Interviewer: The target is a DUF2383 domain-containing protein from Azospirillum, possibly just one domain of it.

Target sequence: MTADDTSGGDGAVRQQMARSTRAEAVELVIAAYDSLSEQRRITFHIAQAQDFTVLAELILKDPKARRRPTQLGHAAMVQDSARYHMERALGLAQDEITVLRELFRSTLDQLAQAQIAVGFYSRHAHQLEVLLREQTEVDVRDAMGRA

Starting minibinder: MSDSLRETIDEVLREFIERMKSGDWSSEDERAEFAARVAQALLFWDMVGLSEDELDDEDYAELEELLELARR

Predicted structure:
């Protein structure tokens, strides 16, 4: 190891600490995201896409940005991040629509079964009403015939 | 000079980590909004890391300004 390597040792330790800090921040963001409901994950991605879209527009509104390749590169990275989040939100929303379609079909099946049951009980109640009317007529006839 | 901006981003990330670990959140929405700010700071870290050798002082000034906006 040379003197240059010695000087680089402090820089390497600082870079390693920064990588550890970044990795920890990534894990905490993932944990926060994983604790969200599906609808809140969709909202999170939409909000991130909107924020990155605004940020890219701010970079690109600066006339100097069109003349500077690095600023165009920054805007492109921000736009790529916005696109990623929009695509994630769309994918999650499409999955939610599929789940809702399945729930709606199941609810329609339950309603159809309830309608059949109402029809059955309505017919049964009608049959009992007829039988009660017939019994009453027999009772009245019997009472009058004994008179 | 480039080390200065990297050190600033690292300090911001450490502040966010401490907040995420020790913060009492009043709602799931508040936690999610703060996590979004952390994710934005991570993007700036990636921008510096990917183009470090190509950045001049004006580029670093721009990134510092964008980082300040993300911290709000």

Designer: All structures and binding effects here are computed, so experiments might show something different.

Interviewer: Could Met20→Gln/Asp56→Asn/Leu63→Met cost the binder some grip?

Designer: Yes, the predicted grip loosens greatly, leaving no reliable pose. Originally, binder Met20 and Leu63 touch target Leu28 and His74, while Asp56 pairs with target Arg68. Losing a greasy contact and a charge pair may both hurt.

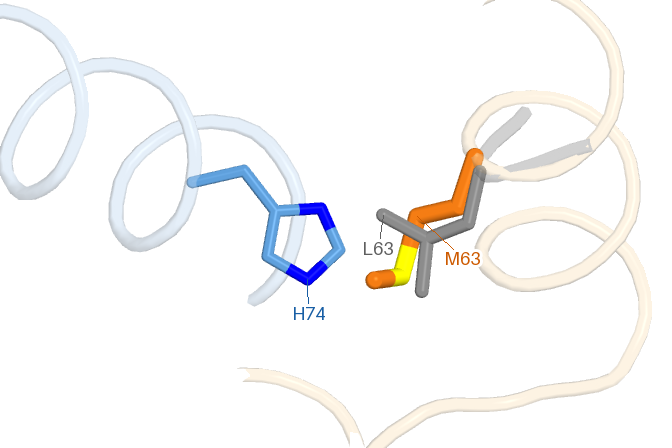
Leu63→Met near target His74, overlaid on the earlier pose, with the old side chain gray, the new orange and target residues blue. Dashes in these pictures mark polar contacts in a single prediction; the text follows the consensus of the predictions, so the two can differ.

Interviewer: Imagine Glu28→Asp/Arg31→Thr/Glu58→Gln/Leu63→Arg instead. How would affinity compare?

Designer: It is predicted to be far lower, with no trustworthy placement. The starting residues meet target Arg40, Ser35, Arg68 and His74, respectively. Removing an acid and adding arginine near target Arg68 may be unfavorable.

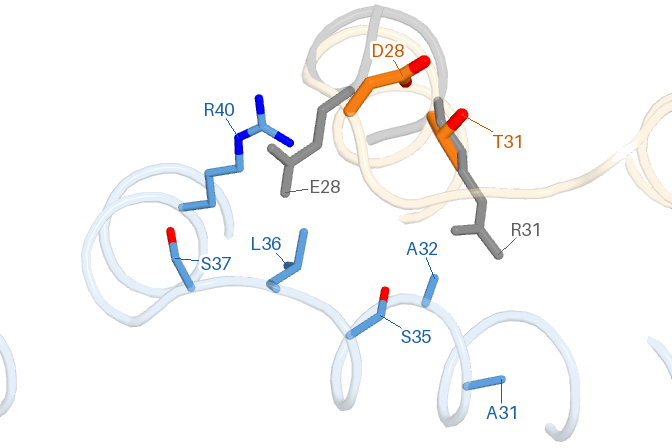
Glu28→Asp/Arg31→Thr near target Ser35, Leu36 and Arg40.

Interviewer: Does Arg14→Leu/Lys21→Arg/Ala39→Ser/Phe44→Leu impair binding?

Designer: No, predicted binding stays intact. In helix 1, Leu14 trades a hydrogen bond to target Thr21 for packing, and Arg21 keeps the salt bridge to target Glu24. Binder Ser39 adds little, and Leu44 loses target Leu55. We keep the starting design.

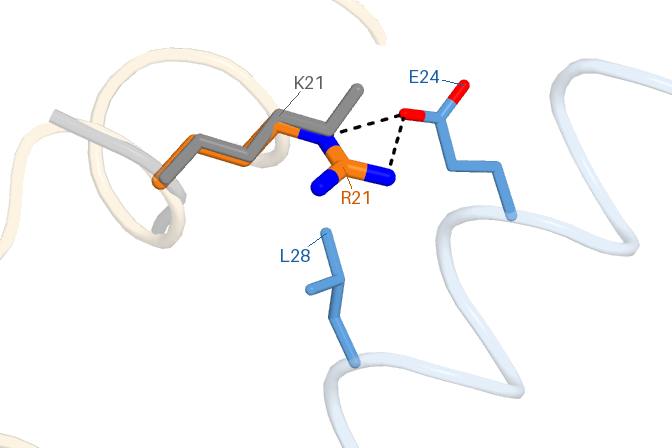
Lys21→Arg beside target Glu24 and Leu28.

Interviewer: How does predicted affinity change with Glu28→Arg/Asp46→Asn/Glu54→Gln?

Designer: It falls sharply, and the pose becomes uncertain. Three binder acids disappear, and two of them, Glu28 and Asp46 in helix 2, form salt bridges with target Arg40 and Arg22. Lost charge pairing is a plausible cause.

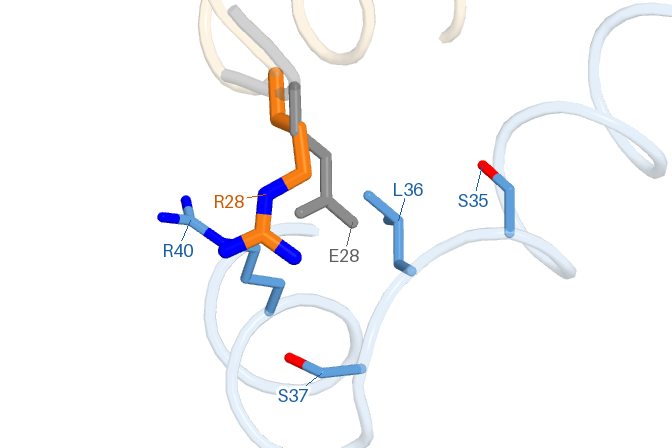
Glu28→Arg, overlaid on the earlier pose, near target Leu36 and Arg40.

Interviewer: Is the binder worse after Leu42→Val/Trp45→Gly/Glu62→Lys?

Designer: No, it is predicted to bind about the same, though in a different pose. Binder Val42 retains only target Ala25, Gly45 loses target Ala18 and Arg22, and Lys62 loses target Gln71 and His74. Those losses don't explain the tie, and the mutant is set aside.

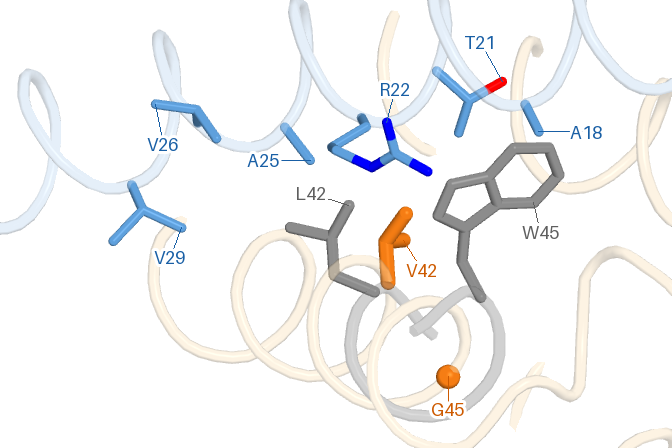
Leu42→Val/Trp45→Gly near target Ala18, Arg22 and Ala25.

Interviewer: Could Gln40→Lys/Leu42→Val loosen the grip?

Designer: No, the predicted grip tightens greatly, making this the working design. In helix 2, Lys40 exchanges hydrogen bonds to target Gln48 and Asp51 for a salt bridge with Asp51, still lying against target Phe52. The smaller Val42 keeps target Arg22 and Val26. The new charge pair may drive the gain, but neither replacement appears alone.

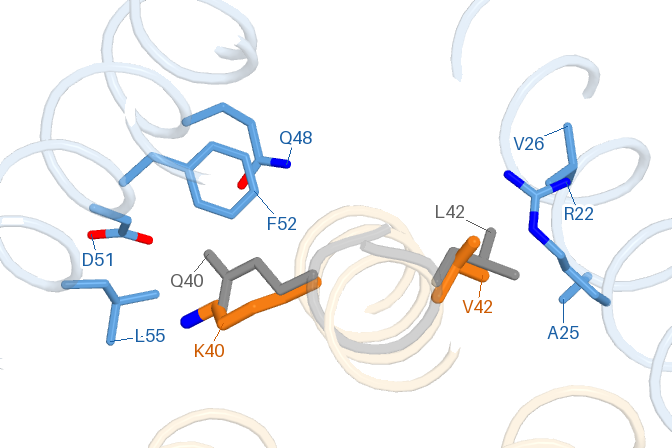
Gln40→Lys/Leu42→Val near target Arg22, Val26, Asp51 and Phe52.

Interviewer: Suppose we add Ala36→Gly/Leu43→Phe/Leu69→Tyr. Where does affinity land?

Designer: Higher, in the prediction, so all three join the working design. Binder Phe43 keeps target Phe52 and Val78 and adds Met77 and Ser81. In helix 3, Tyr69 extends from target Leu55 to Val54 and Leu58, and hydrogen-bonds to target Asp51. The rings probably cover these largely nonpolar patches better, while Gly36 retreats from target Phe44 and Gln48.

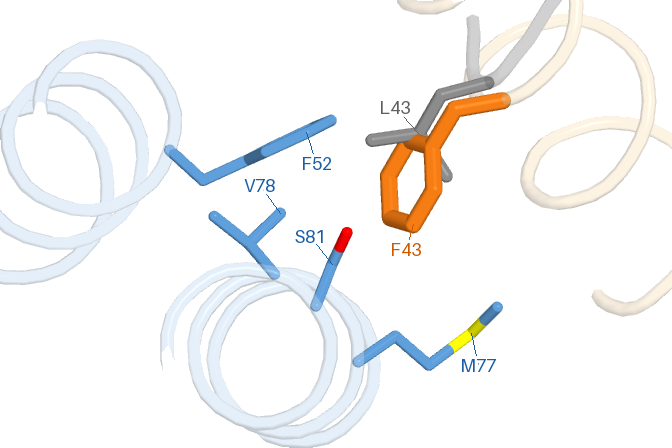
Leu43→Phe among target Phe52, Met77, Val78 and Ser81.

Interviewer: Is binding impaired by Leu13→Phe/Phe43→Leu/Met47→Gln/Tyr69→Leu?

Designer: Yes, severely in the prediction, with no dependable pose. Both new rings go, a polar glutamine replaces the methionine against target His74 and Met77, and binder position 13 grows bulkier near target Thr21. Poorer nonpolar packing is a likely contributor.

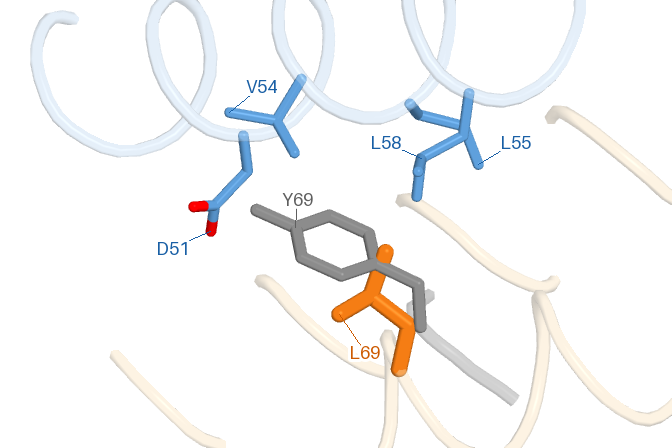
Tyr69→Leu near target Asp51, Val54, Leu55 and Leu58.

Interviewer: Describe predicted affinity after Glu28→Asp/Asp29→Glu.

Designer: It holds steady, and the working design stands. The shorter Asp28 loses target Arg40, but Glu29 keeps its salt bridge there, so one acid may suffice.

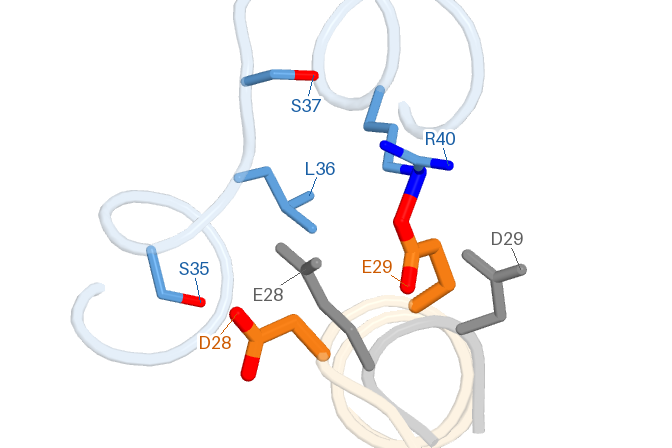
Glu28→Asp/Asp29→Glu around target Leu36 and Arg40.

Interviewer: Does Val42→Ile/Glu62→Thr make a worse binder?

Designer: No, predicted binding is similar, so neither is kept. Binder Ile42 adds target Ala25 as binder Val38 loses it, and Thr62 only grazes target Gln71. The packing seems merely redistributed.

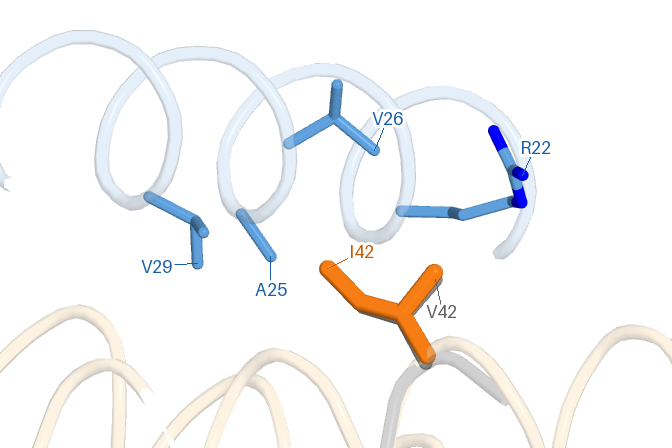
Val42→Ile against target Arg22, Ala25 and Val26.

Interviewer: Might Asp3→Trp/Glu7→Tyr weaken the hold?

Designer: No, the modelled hold stays as before, and neither carries forward. Early in helix 1, the rings reach target Gln15 and Arg14, which the acids scarcely engage. Covering this polar edge apparently earns little.

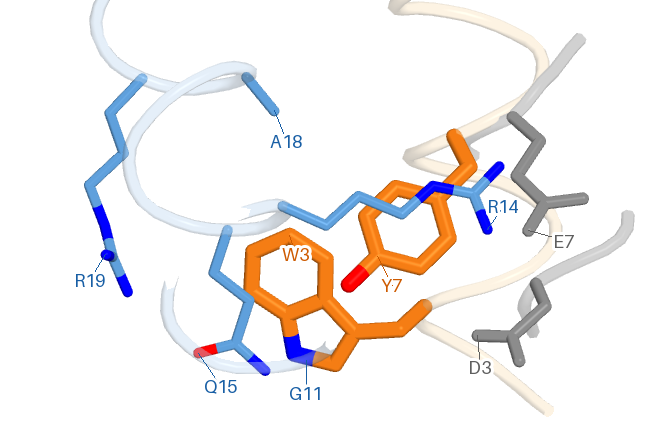
Asp3→Trp/Glu7→Tyr beside target Arg14 and Gln15.

Interviewer: Picture the working design with Ala39→Phe/Asp46→Glu/Met47→Asn. How does it compare?

Designer: Predicted affinity is far lower, without a credible pose. Binder Ala39 sits against target Val29, where a ring may not fit. The longer Glu46 could disturb pairing with target Arg22, and Asn47 removes methionine's greasy surface from target Met77.

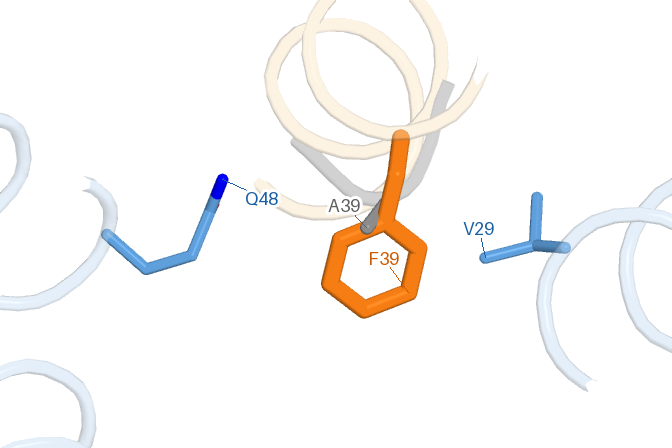
Ala39→Phe near target Val29 and Gln48.

Interviewer: Would Arg31→Val/Asp46→Asn impair binding?

Designer: Yes, predicted binding suffers. Binder Val31 loses the hydrogen bond to target Ser35 and hardly reaches target Ala32. Neutral Asn46 holds target Arg22 by a hydrogen bond instead of a salt bridge, probably a poorer match.

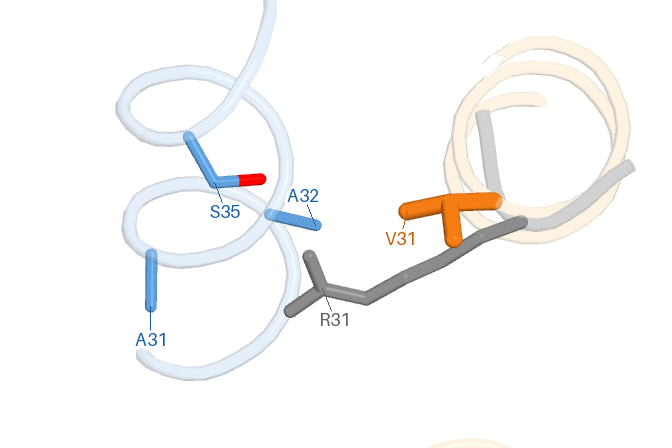
Arg31→Val near target Ala32 and Ser35.

Interviewer: What happens to predicted affinity with Glu28→Lys/Glu58→Ala?

Designer: It barely moves, so the working design stays. Salt bridges to target Arg40 and Arg68 disappear, while Lys28 bonds to the backbone of target Ser35. Neighboring binder acids, including Asp29 and Asp59, may cover those arginines.

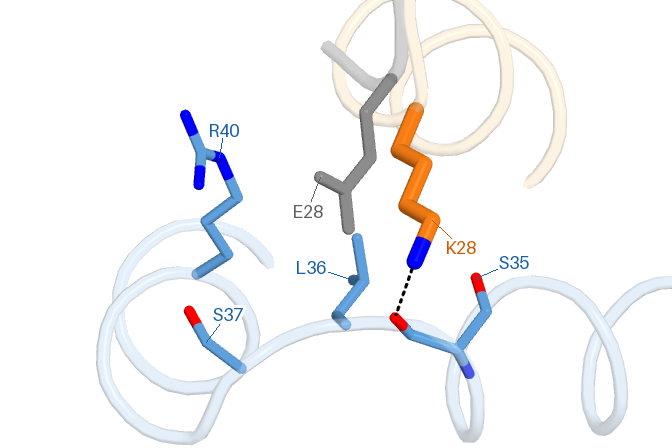
Glu28→Lys near target Ser35 and Arg40.

Interviewer: Is Arg31→Met/Asp59→Tyr/Tyr69→Asn a worse binder?

Designer: No, it is predicted to bind comparably, and isn't adopted. Binder Met31 keeps target Ala32, but Asn69 loses the tyrosine's contacts. Binder Tyr59 trades its salt bridge for packing along target Arg68, Gln71 and His74, which may compensate.

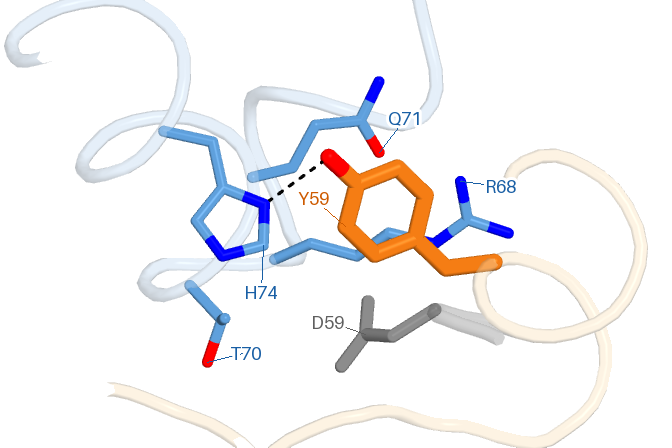
Asp59→Tyr beside target Arg68, Gln71 and His74.

Interviewer: Could Met1→Phe/Arg31→Lys/Glu62→Asn/Leu66→Val cost some grip?

Designer: Yes, the predicted grip loosens. Binder Phe1 stays clear of the target and Lys31 preserves arginine's contacts. That points toward helix 3, where the shorter Val66 loses target Leu58 and Asn62 slips from target Gln71.

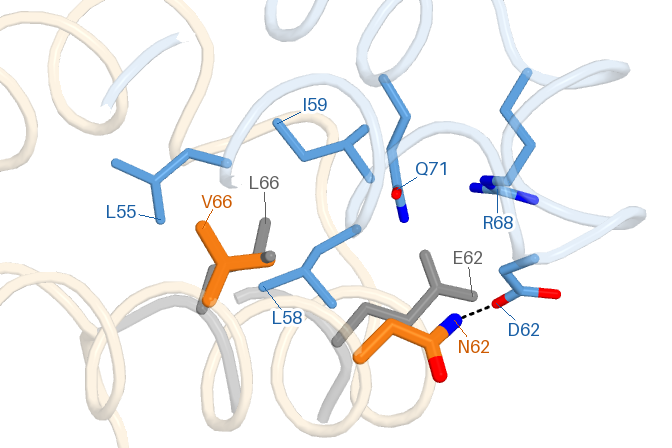
Leu66→Val/Glu62→Asn near target Leu55, Leu58, Ile59 and Gln71.

Interviewer: Imagine Asp10→Thr/Gly49→Glu/Glu62→Ile/Leu63→Val. What of its affinity?

Designer: It is predicted to be higher, and this becomes the working design. Binder Thr10 adds target Thr21 to its contact with Ala18, and Ile62 adds target Ala65 to Gln71. Swapping acids for branched side chains may suit these uncharged partners. Binder Val63 recedes from target His74, and Glu49 makes no lasting contact.

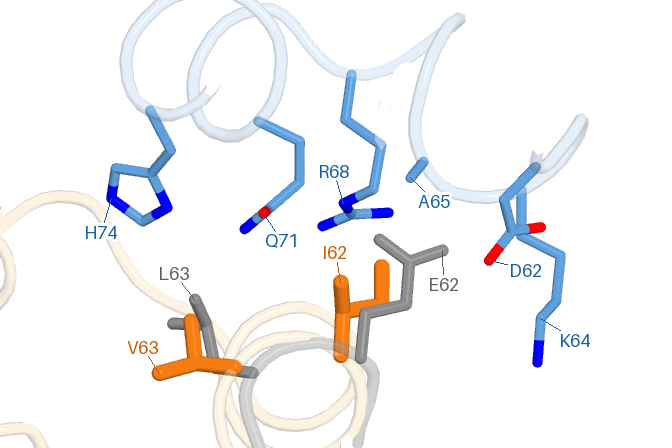
Glu62→Ile/Leu63→Val near target Ala65, Gln71 and His74.

Interviewer: Does Ser26→Gly/Arg31→Val harm binding?

Designer: No, predicted binding is intact, though neither is retained. Binder position 26 lies in a loop off the interface, and Val31 touches target Ala32 as arginine does. This hints that Asp46→Asn caused the earlier loss alongside Arg31→Val, although the background differs.

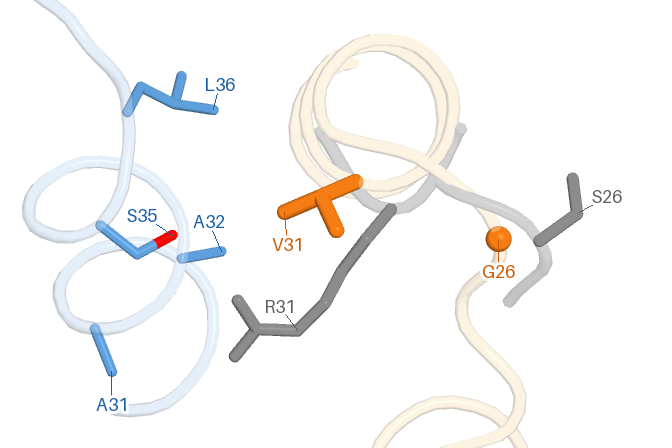
Ser26→Gly/Arg31→Val with target Ala32, Ser35 and Leu36.

Interviewer: Describe the predicted effect of Thr10→Glu/Ala32→Phe/Asp46→Gln/Asp59→Tyr.

Designer: Predicted affinity falls steeply. Binder Glu10 pulls away from target Ala18 and Thr21, while Gln46 and Tyr59 give up salt bridges to target Arg22 and Arg68. Binder Phe32 gains target Thr43 and Phe44, and Glu49 picks up target Arg22, apparently without making up the loss.

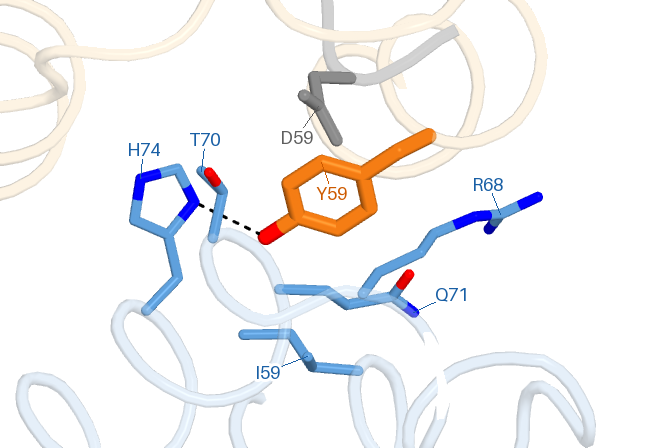
Asp59→Tyr near target Arg68, Gln71 and His74.

Interviewer: Which design comes out best?

Designer: The one with Asp10→Thr/Ala36→Gly/Gln40→Lys/Leu42→Val/Leu43→Phe/Gly49→Glu/Glu62→Ile/Leu63→Val/Leu69→Tyr. Its modelled interface is confident, and it is predicted to bind far better than the start.

Its sequence is: MSDSLRETITEVLREFIERMKSGDWSSEDERAEFAGRVAKAVFFWDMVELSEDELDDEDYAIVEELLEYARR

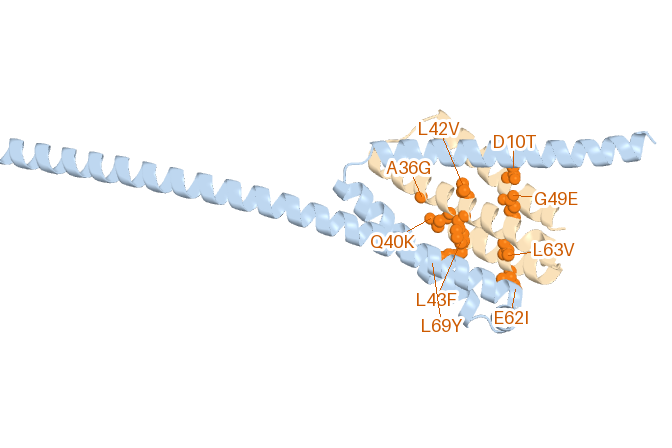
The final complex, with the target pale blue, the binder pale orange and side chains differing from the start as orange spheres.

Interviewer: What does this target want from a binder?

Designer: The predictions favor a nonpolar core flanked by matched charges, though grouped replacements leave individual credit uncertain. On helix 2, they favor Phe43 and Met47 over target Phe52, His74, Met77 and Val78, with Lys40 facing target Asp51 and Asp46 facing target Arg22. On helix 3, they favor Leu66 and Tyr69 across target Leu55 and Leu58. Branched, uncharged residues suit binder positions 10, 42 and 62, and acids should remain near target Arg40 and Arg68.

Binder positions 3, 7 and 31 look tolerant. The predictions argue against stripping several acids at once, making position 47 polar, shortening Leu66, or putting rings at 32 or 39. Every mutant that replaces Asp46 is predicted to bind worse.